Q: What surface does this minibinder cover on its target, the bacterial transcriptional regulator AbiEi, a type IV antitoxin?

Target: MLYDFLIRTYGQGEPIFLADVSYKDMKPAMLRQAMSKLVEKGQLRRFDKGIYYIPDTSIFPSGAFLSSDKVIERRYLSAKGQRCGYISGQNFANQFGLTTQVPISCTVVSNKATTKERRIRLGQQEIILRQPRCTITKQNYLVLQILDLLADVDRYSEIEQEEARQRFKDYLGRAEMSFSSMEQYLDYYPVKIFKNMYEMGLLYGLPA

Starting binder: MIARFADWVLRIDQEGNRYDLLLSRGDRSVRIEPPRPDVTPEEAADALLAAIERSDDPAAYRAMFRGMELILQAAQ

In silico complex, binder last:
């Protein structure tokens, strides 16, 4: 049965992207109809066009709603277990601690983006989806993320320069990032990144 | 000290608090002048940063930026 396949393959509380489902060589129209019948029975919920999930009933019998953060993760950040994107822009500046402002839109840089930049919606969440400066991998995505932040630190930061310097020092130390790992991507960034890296203290004490 | 990127070479001759900064490509060279004869490592790096901000050649930027790193790390 289709439900048994879906629960075994995806489990509860995980996004199911209709385009990724392969079941008994069903044609797309038949599969869509079968998914719709599971929704009518309450075994499946629809998050958005072509995105479904089996409600997680482990805490509440009525089942938990799927968060947009989980859908963003599985579609744009780590699709099918492969790192392909990262959170950037004002959202990452907030997560990093440079600002207390939380934007309404979530800025996502992803290999999955087909245009330089566009606004999309996943459920109720507005997303600014951008193409990366170079192909994102599991080896480089954290470096690209921090370089995006460094390129615009002068725009985002609401804290004193010495506090920002200390945050970068602590982060890079914990992440064990070397100067050489960042240096190899600098040609993808505007020239102002050199001033920003210098002013954030990155040239003094990073591991070679 | 020597910083290289592509065809660009920055030669850094340091003697105490004095820096001689010569950026070259083939037969062409440009001397980058610190603001005073005796400068801190940071002031020498600032002179290179100012040159980066005035340059329109990305390979030259990279050579000078590597030079900034060399100056600052040597001072530690």
């Amino acid at each position: 049965m289709l439900y048994d396949f879906l629960i075994r393959t995806y489990g509860q509380g995980e996004p199911i992207f209709l385009a990724d489902v392969s079941y008994k060589d069903m044609k797309p129209a038949m599969l869509r109809q079968a998914m719709s019948k599971l929704v009518e029975k309450g075994q499946l919920r629809r998050f958005d066009k072509g995105i479904y999930y089996i409600p997680d009933t482990s805490i509440f019998p009525s089942g938990a709603f799927l968060s947009s953060d989980k859908v963003i993760e599985r579609r744009y950040l780590s699709a099918k277990g492969q790192r392909c994107g990262y959170i950037s822009g004002q959202n990452f500046a907030n997560q990093f601690g440079l600002t207390t402002q939380v934007p309404i839109s979530c800025t996502v840089v992803s290999n999955k983006a087909t245009t330089k930049e566009r606004r999309i919606r996943l459920g109720q969440q507005e997303i600014i989806l951008r193409q990366p400066r170079c192909t994102i991998t599991k080896q480089n995505y954290l470096v690209l993320q921090i370089l995006d932040l460094l390129a615009d630190v002068d725009r985002y930061s609401e804290i004193e320069q010495e506090e920002a310097r200390q945050r970068f020092k602590d982060y890079l130390g914990r992440a064990e990032m070397s100067f050489s790992s960042m240096e190899q991507y600098l040609d993808y960034y505007p020239v102002k990144i050199f001033k920003n890296m210098y002013e954030m203290g990155l040239l003094y004490g990073l591991p070679a | 000290m020597i910083a290289r990127f592509a065809d660009w070479v920055l030669r850094i001759d340091q003697e105490g608090n004095r820096y001689d900064l010569l950026l070259s490509r083939g037969d062409r060279s440009v001397r980058i002048e610190p603001p005073r004869p005796d400068v801190t490592p940071e002031e020498a790096a600032d002179a290179l940063l100012a040159a980066i901000e005035r340059s329109d050649d990305p390979a030259a930027y990279r050579a000078m930026f590597r030079g900034m790193e060399l100056i600052l790390q040597a001072a530690q």

A: It covers a largely helical patch near the C-terminus. The target's Phe179, Leu186, Val191, Phe194, Met197, Tyr198, Leu203 and Tyr204 form a hydrophobic surface, accompanied by acidic Glu183 and Asp187. The binder's second helix lies across this patch, while its first helix rests mainly on Tyr198. All structures and outcomes here are computed predictions, plausible but not verified by measurement.

Q: What does A45V do in the binder's first helix?

A: Predicted affinity falls, so Ala45 stays. Both alanine and valine touch the target's Tyr198, but with valine the binder's Glu42 and Asp46 lose their hydrogen bonds to that tyrosine. The branched side chain may disturb a close fit, and a new contact from binder Leu49 to target Phe194 does not compensate.

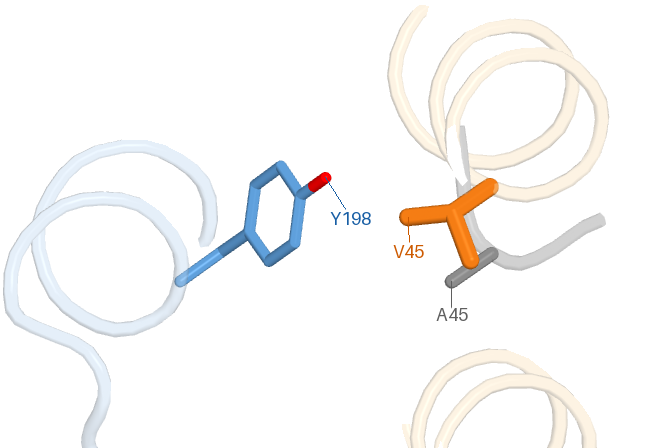
A45V beside target Tyr198, with the old side chain gray, the new one orange and target residues blue. These views use one predicted model apiece and draw its polar contacts as dashes; only those that persist from model to model count as bonds in the text.

Q: And its neighbor, with A44V?

A: This scores above the starting design and becomes the current lead. Neither side chain has a lasting contact with the target, although binder Arg62 now reaches target Leu186. Valine might adjust the binder's own packing, but the contacts leave the cause unclear.

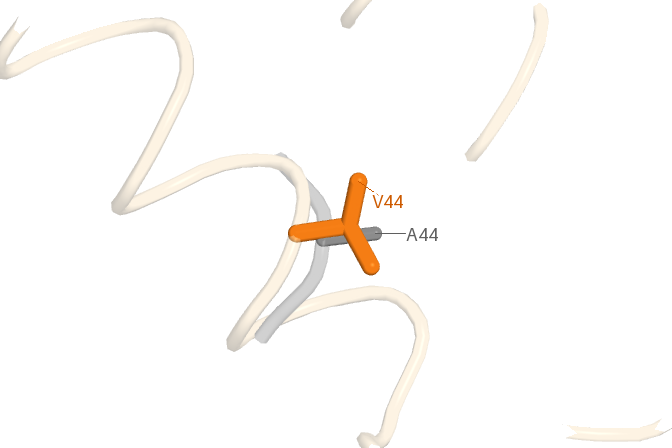
A44V, with no target residue near enough to be drawn.

Q: How does L72Y fare in the second helix?

A: It is expected to reduce affinity and is dropped. Leu72 nestles against the target's Tyr198, Leu203 and Tyr204, whereas tyrosine keeps only Tyr204. The binder shifts, gaining salt bridges elsewhere but drawing its Phe65 away from target Leu186 and Met197. The larger ring probably cannot fit where leucine does.

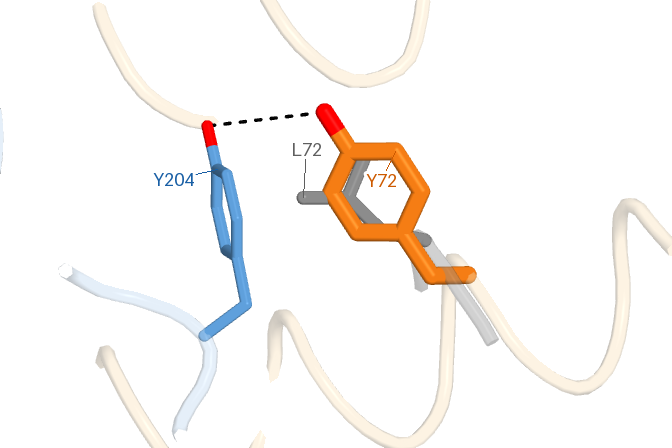
L72Y beside target Tyr204, with the old binder superimposed on the new pose.

Q: What about L72A at the same position?

A: It scores far below the current lead, so Leu72 remains. The variant cannot be placed reliably on the target, leaving its contacts unknown. Alanine is presumably too short to reach across the hydrophobic group that leucine covers.

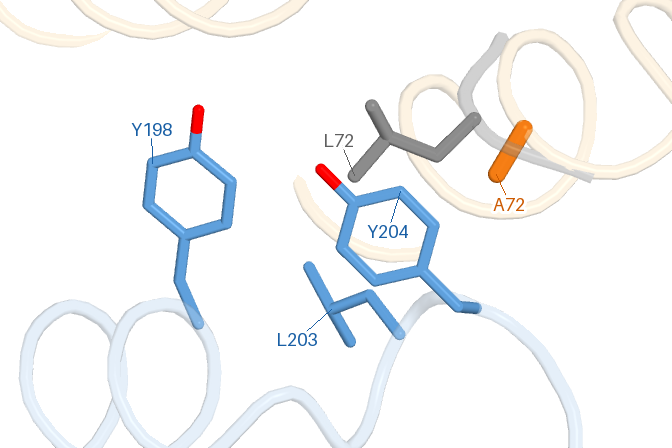
L72A superimposed on the earlier design's pose, with target Tyr198, Leu203 and Tyr204.

Q: What happens with Q76R, at the binder's C-terminus?

A: Predicted affinity is about unchanged, and Gln76 stays. Like glutamine, arginine lies against target Tyr204 and hydrogen-bonds to its backbone. Either long polar side chain seems able to do this job.

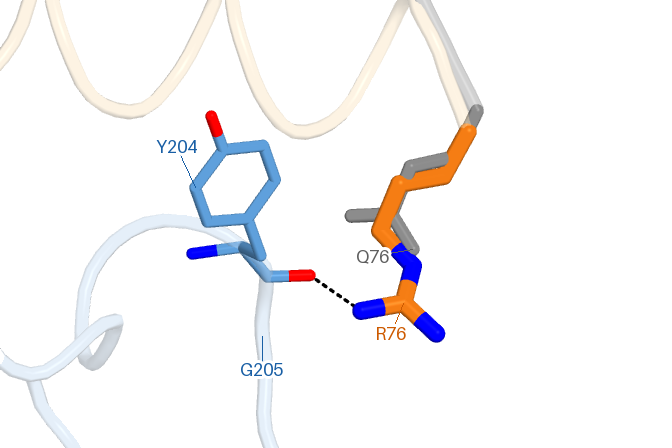
Q76R near target Tyr204 and Gly205.

Q: And Q73N, back in the second helix?

A: The replacement is predicted to be tolerated, without a gain, and is not carried forward. Gln73 only grazes the target's Leu203, Tyr204 and Gly205. Asparagine hydrogen-bonds to the backbone of Leu203 and Gly205, but binder Gln76 loses its bond to Tyr204, so the changes may cancel.

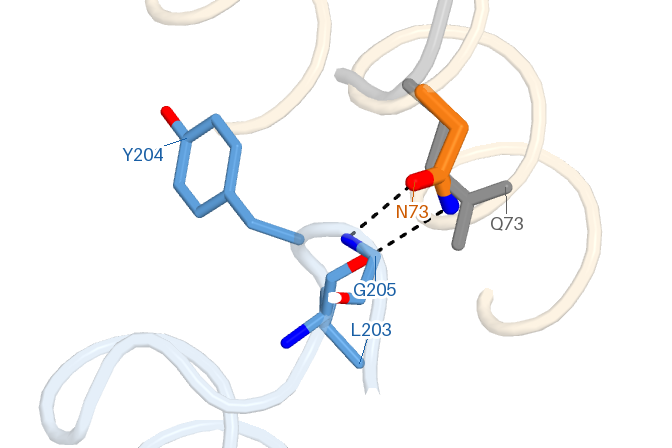
Q73N alongside target Leu203, Tyr204 and Gly205.

Q: How does the M68A trial turn out?

A: Predicted affinity falls sharply, and Met68 is retained. Methionine extends from the second helix onto the target's Tyr198 and Leu203. With alanine, no dependable binding arrangement emerges, plausibly because a methyl group leaves that hydrophobic space unfilled.

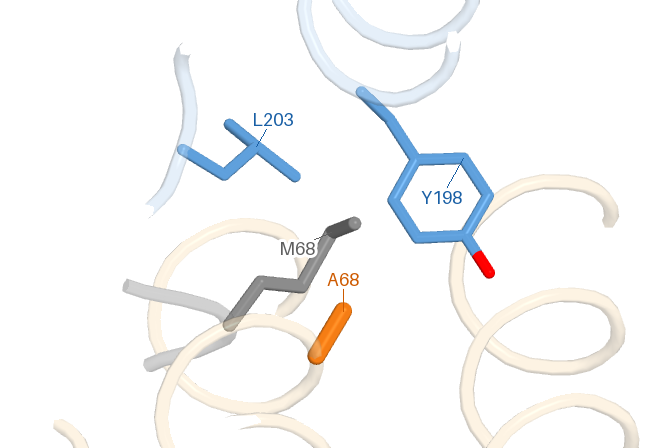
M68A with target Tyr198 and Leu203.

Q: What does M68I do there?

A: It also scores far below the current lead and is set aside. Again the binder's placement is uncertain. Isoleucine is hydrophobic and similar in volume to methionine, so shape probably matters: a flexible, unbranched chain may reach target Tyr198 and Leu203 in a way that neither alanine nor isoleucine can.

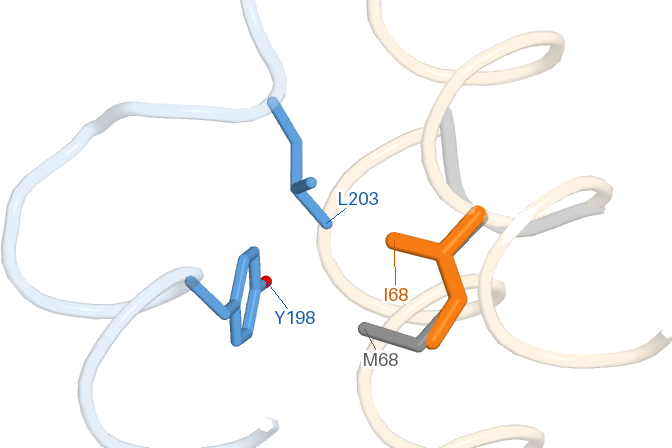
M68I superimposed on the earlier design's pose, with target Tyr198 and Leu203.

Q: What about R66Y, on the same helix?

A: It is predicted to be severely damaging, so Arg66 stays. Arginine rests against target Glu183 and forms a salt bridge with it. The tyrosine variant has no trustworthy bound structure; the lost charge, the bulky ring or both could be responsible.

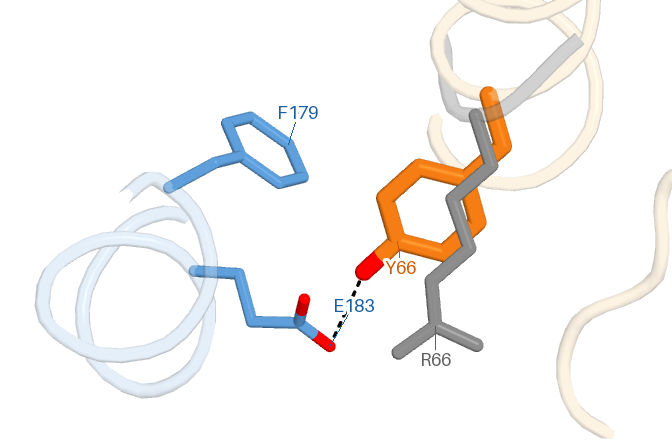
R66Y near target Phe179 and Glu183.

Q: And E69H, one helical turn along?

A: Predicted affinity rises greatly, and this joins A44V in the current lead. Glu69 touches only the target's Phe179. Histidine keeps that contact, adds Leu203 and hydrogen-bonds to the backbone of Leu206 in the target's tail. Binder Gln73 also bonds to that backbone, while binder Arg62 trades its Leu186 contact for a salt bridge with Glu183. A ring capable of hydrogen bonding likely suits this hydrophobic spot better than a negative carboxylate.

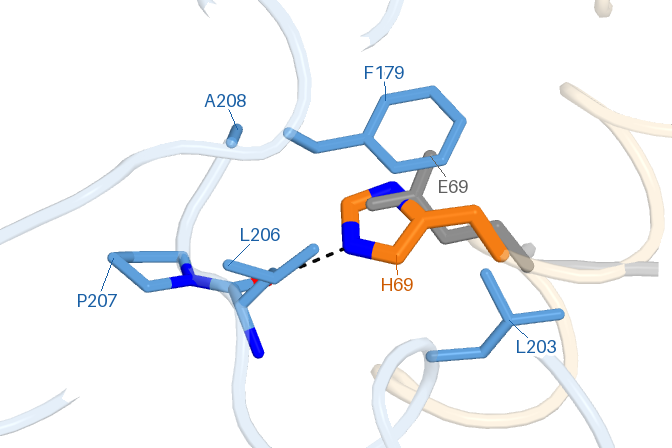
E69H among target Phe179, Leu203, Leu206, Pro207 and Ala208.

Q: How does H69R compare?

A: It scores below the current lead, which keeps His69. Arginine still touches target Phe179 and bonds to the Leu206 backbone, but misses Leu203. Binder Gln73 and Gln76 lose hydrogen bonds to the target's backbone, and binder Glu42 no longer packs against Tyr204. This suggests that the ring's fit matters beyond the hydrogen bond both side chains can make.

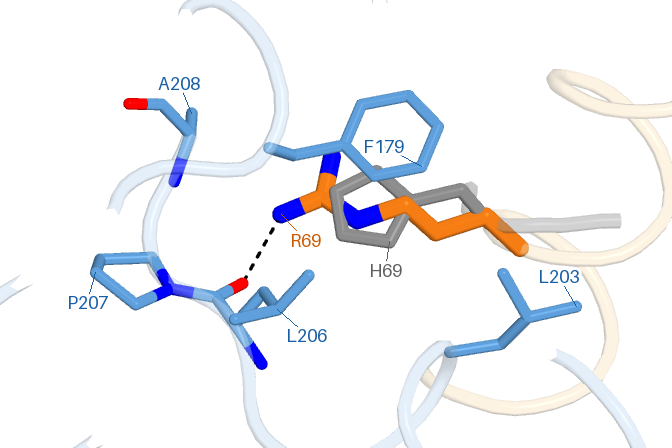
H69R among target Phe179, Leu203, Leu206, Pro207 and Ala208.

Q: What comes of A3V, in the binder's first strand?

A: It scores about level with the current lead and is not adopted. Neither residue consistently touches the target. Binder Gln73 switches its hydrogen bonding from the backbone of target Leu206 to that of Leu203 and Tyr204, with no evident net effect.

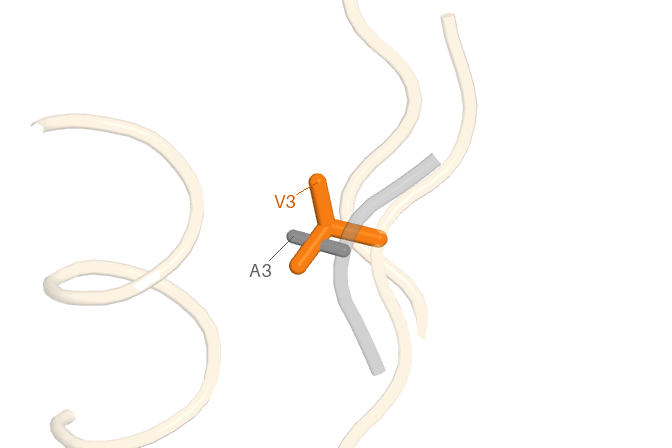
A3V, with no target residue within drawing distance.

Q: What does Y61R do, early in the second helix?

A: It is expected to enhance affinity and enters the current lead. Arginine lies on the target's Val191 and Phe194, just as tyrosine does, presumably using the hydrocarbon part of its side chain. Binder Gln73 gains bonds to the backbone of target Leu203 and Tyr204, but those also appear with the neutral A3V. The contacts do not clearly explain the gain, and Arg61 shows no salt bridge to the target.

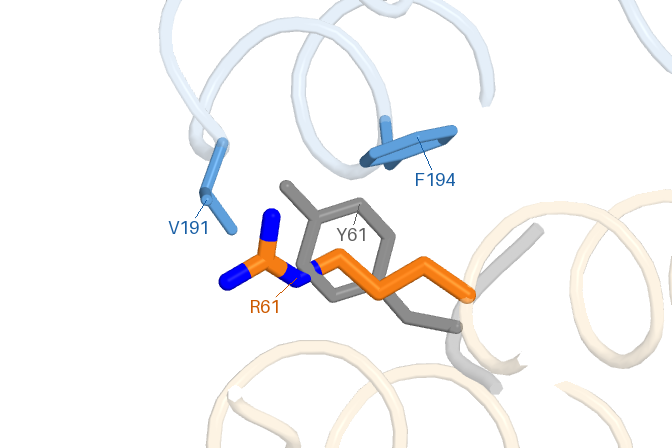
Y61R beside target Val191 and Phe194.

Q: How does R66K fare?

A: Predicted affinity holds about steady, and Arg66 is kept. Lysine preserves the packing and salt bridge with target Glu183, though it lacks the Phe179 contact that arginine makes in the current lead. Together with R66Y, this points to a flexible, positive side chain as the useful feature.

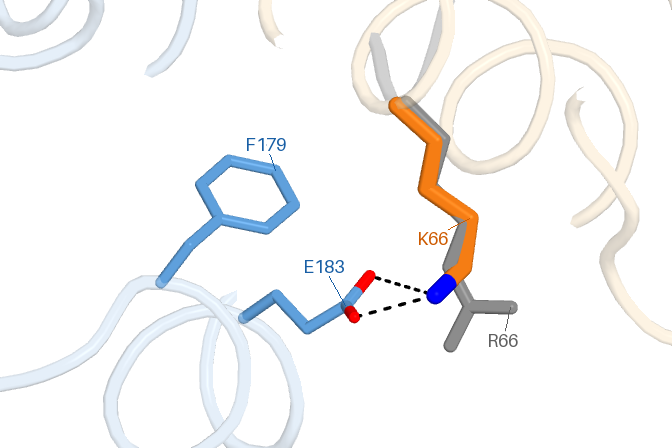
R66K near target Phe179 and Glu183.

Q: And F65W, next door?

A: It is predicted to be tolerated but brings no advantage, so Phe65 stays. Both rings contact the target's Phe179, Leu186, Phe194, Met197 and Leu203. Tryptophan finds no new partner, while binder Glu42 loses its packing against Tyr204 and binder Arg62 its bond to the Glu183 backbone. The site appears to accommodate either aromatic group.

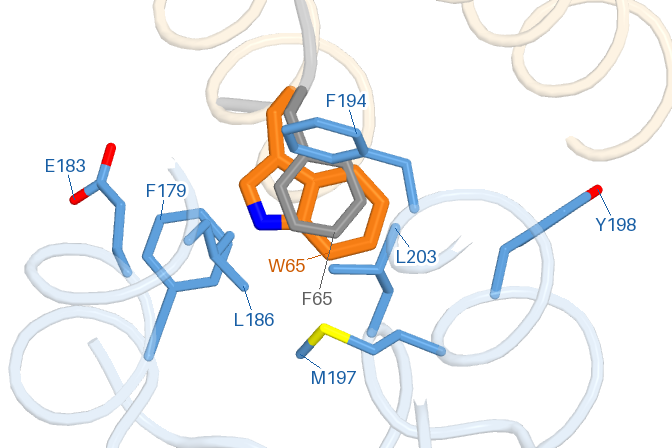
F65W surrounded by target Phe179, Glu183, Leu186, Phe194, Met197, Tyr198 and Leu203.

Q: Which design is best overall?

A: A44V+Y61R+E69H scores far above the starting binder, and its interface is predicted with confidence.

Final binder: MIARFADWVLRIDQEGNRYDLLLSRGDRSVRIEPPRPDVTPEEVADALLAAIERSDDPAARRAMFRGMHLILQAAQ

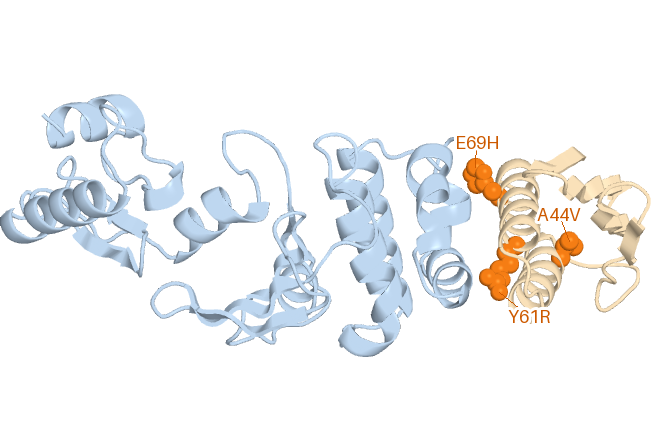
The whole final complex, with the target pale blue, the binder pale orange and the side chains of A44V+Y61R+E69H as orange spheres.

Q: What does this target want from a binder?

A: The predictions favor a closely fitted hydrophobic face on the binder's second helix: an aromatic residue at 65, methionine at 68 and leucine at 72, together covering the target from Phe179 to Tyr204. Histidine is preferred at 69, where it combines packing on target Phe179 and Leu203 with a bond to the Leu206 backbone.

Around that core, they favor binder Arg62 and arginine or lysine at 66 facing the target's acidic residues, with polar side chains at 73 and 76 bonding to its backbone. Binder Val44 and Arg61 are also favored, for less certain reasons.

They argue against enlarging binder Ala45 to valine beside target Tyr198, shortening or branching Met68, placing alanine or tyrosine at 72, using glutamate or arginine at 69, and exchanging the positive charge at 66 for tyrosine.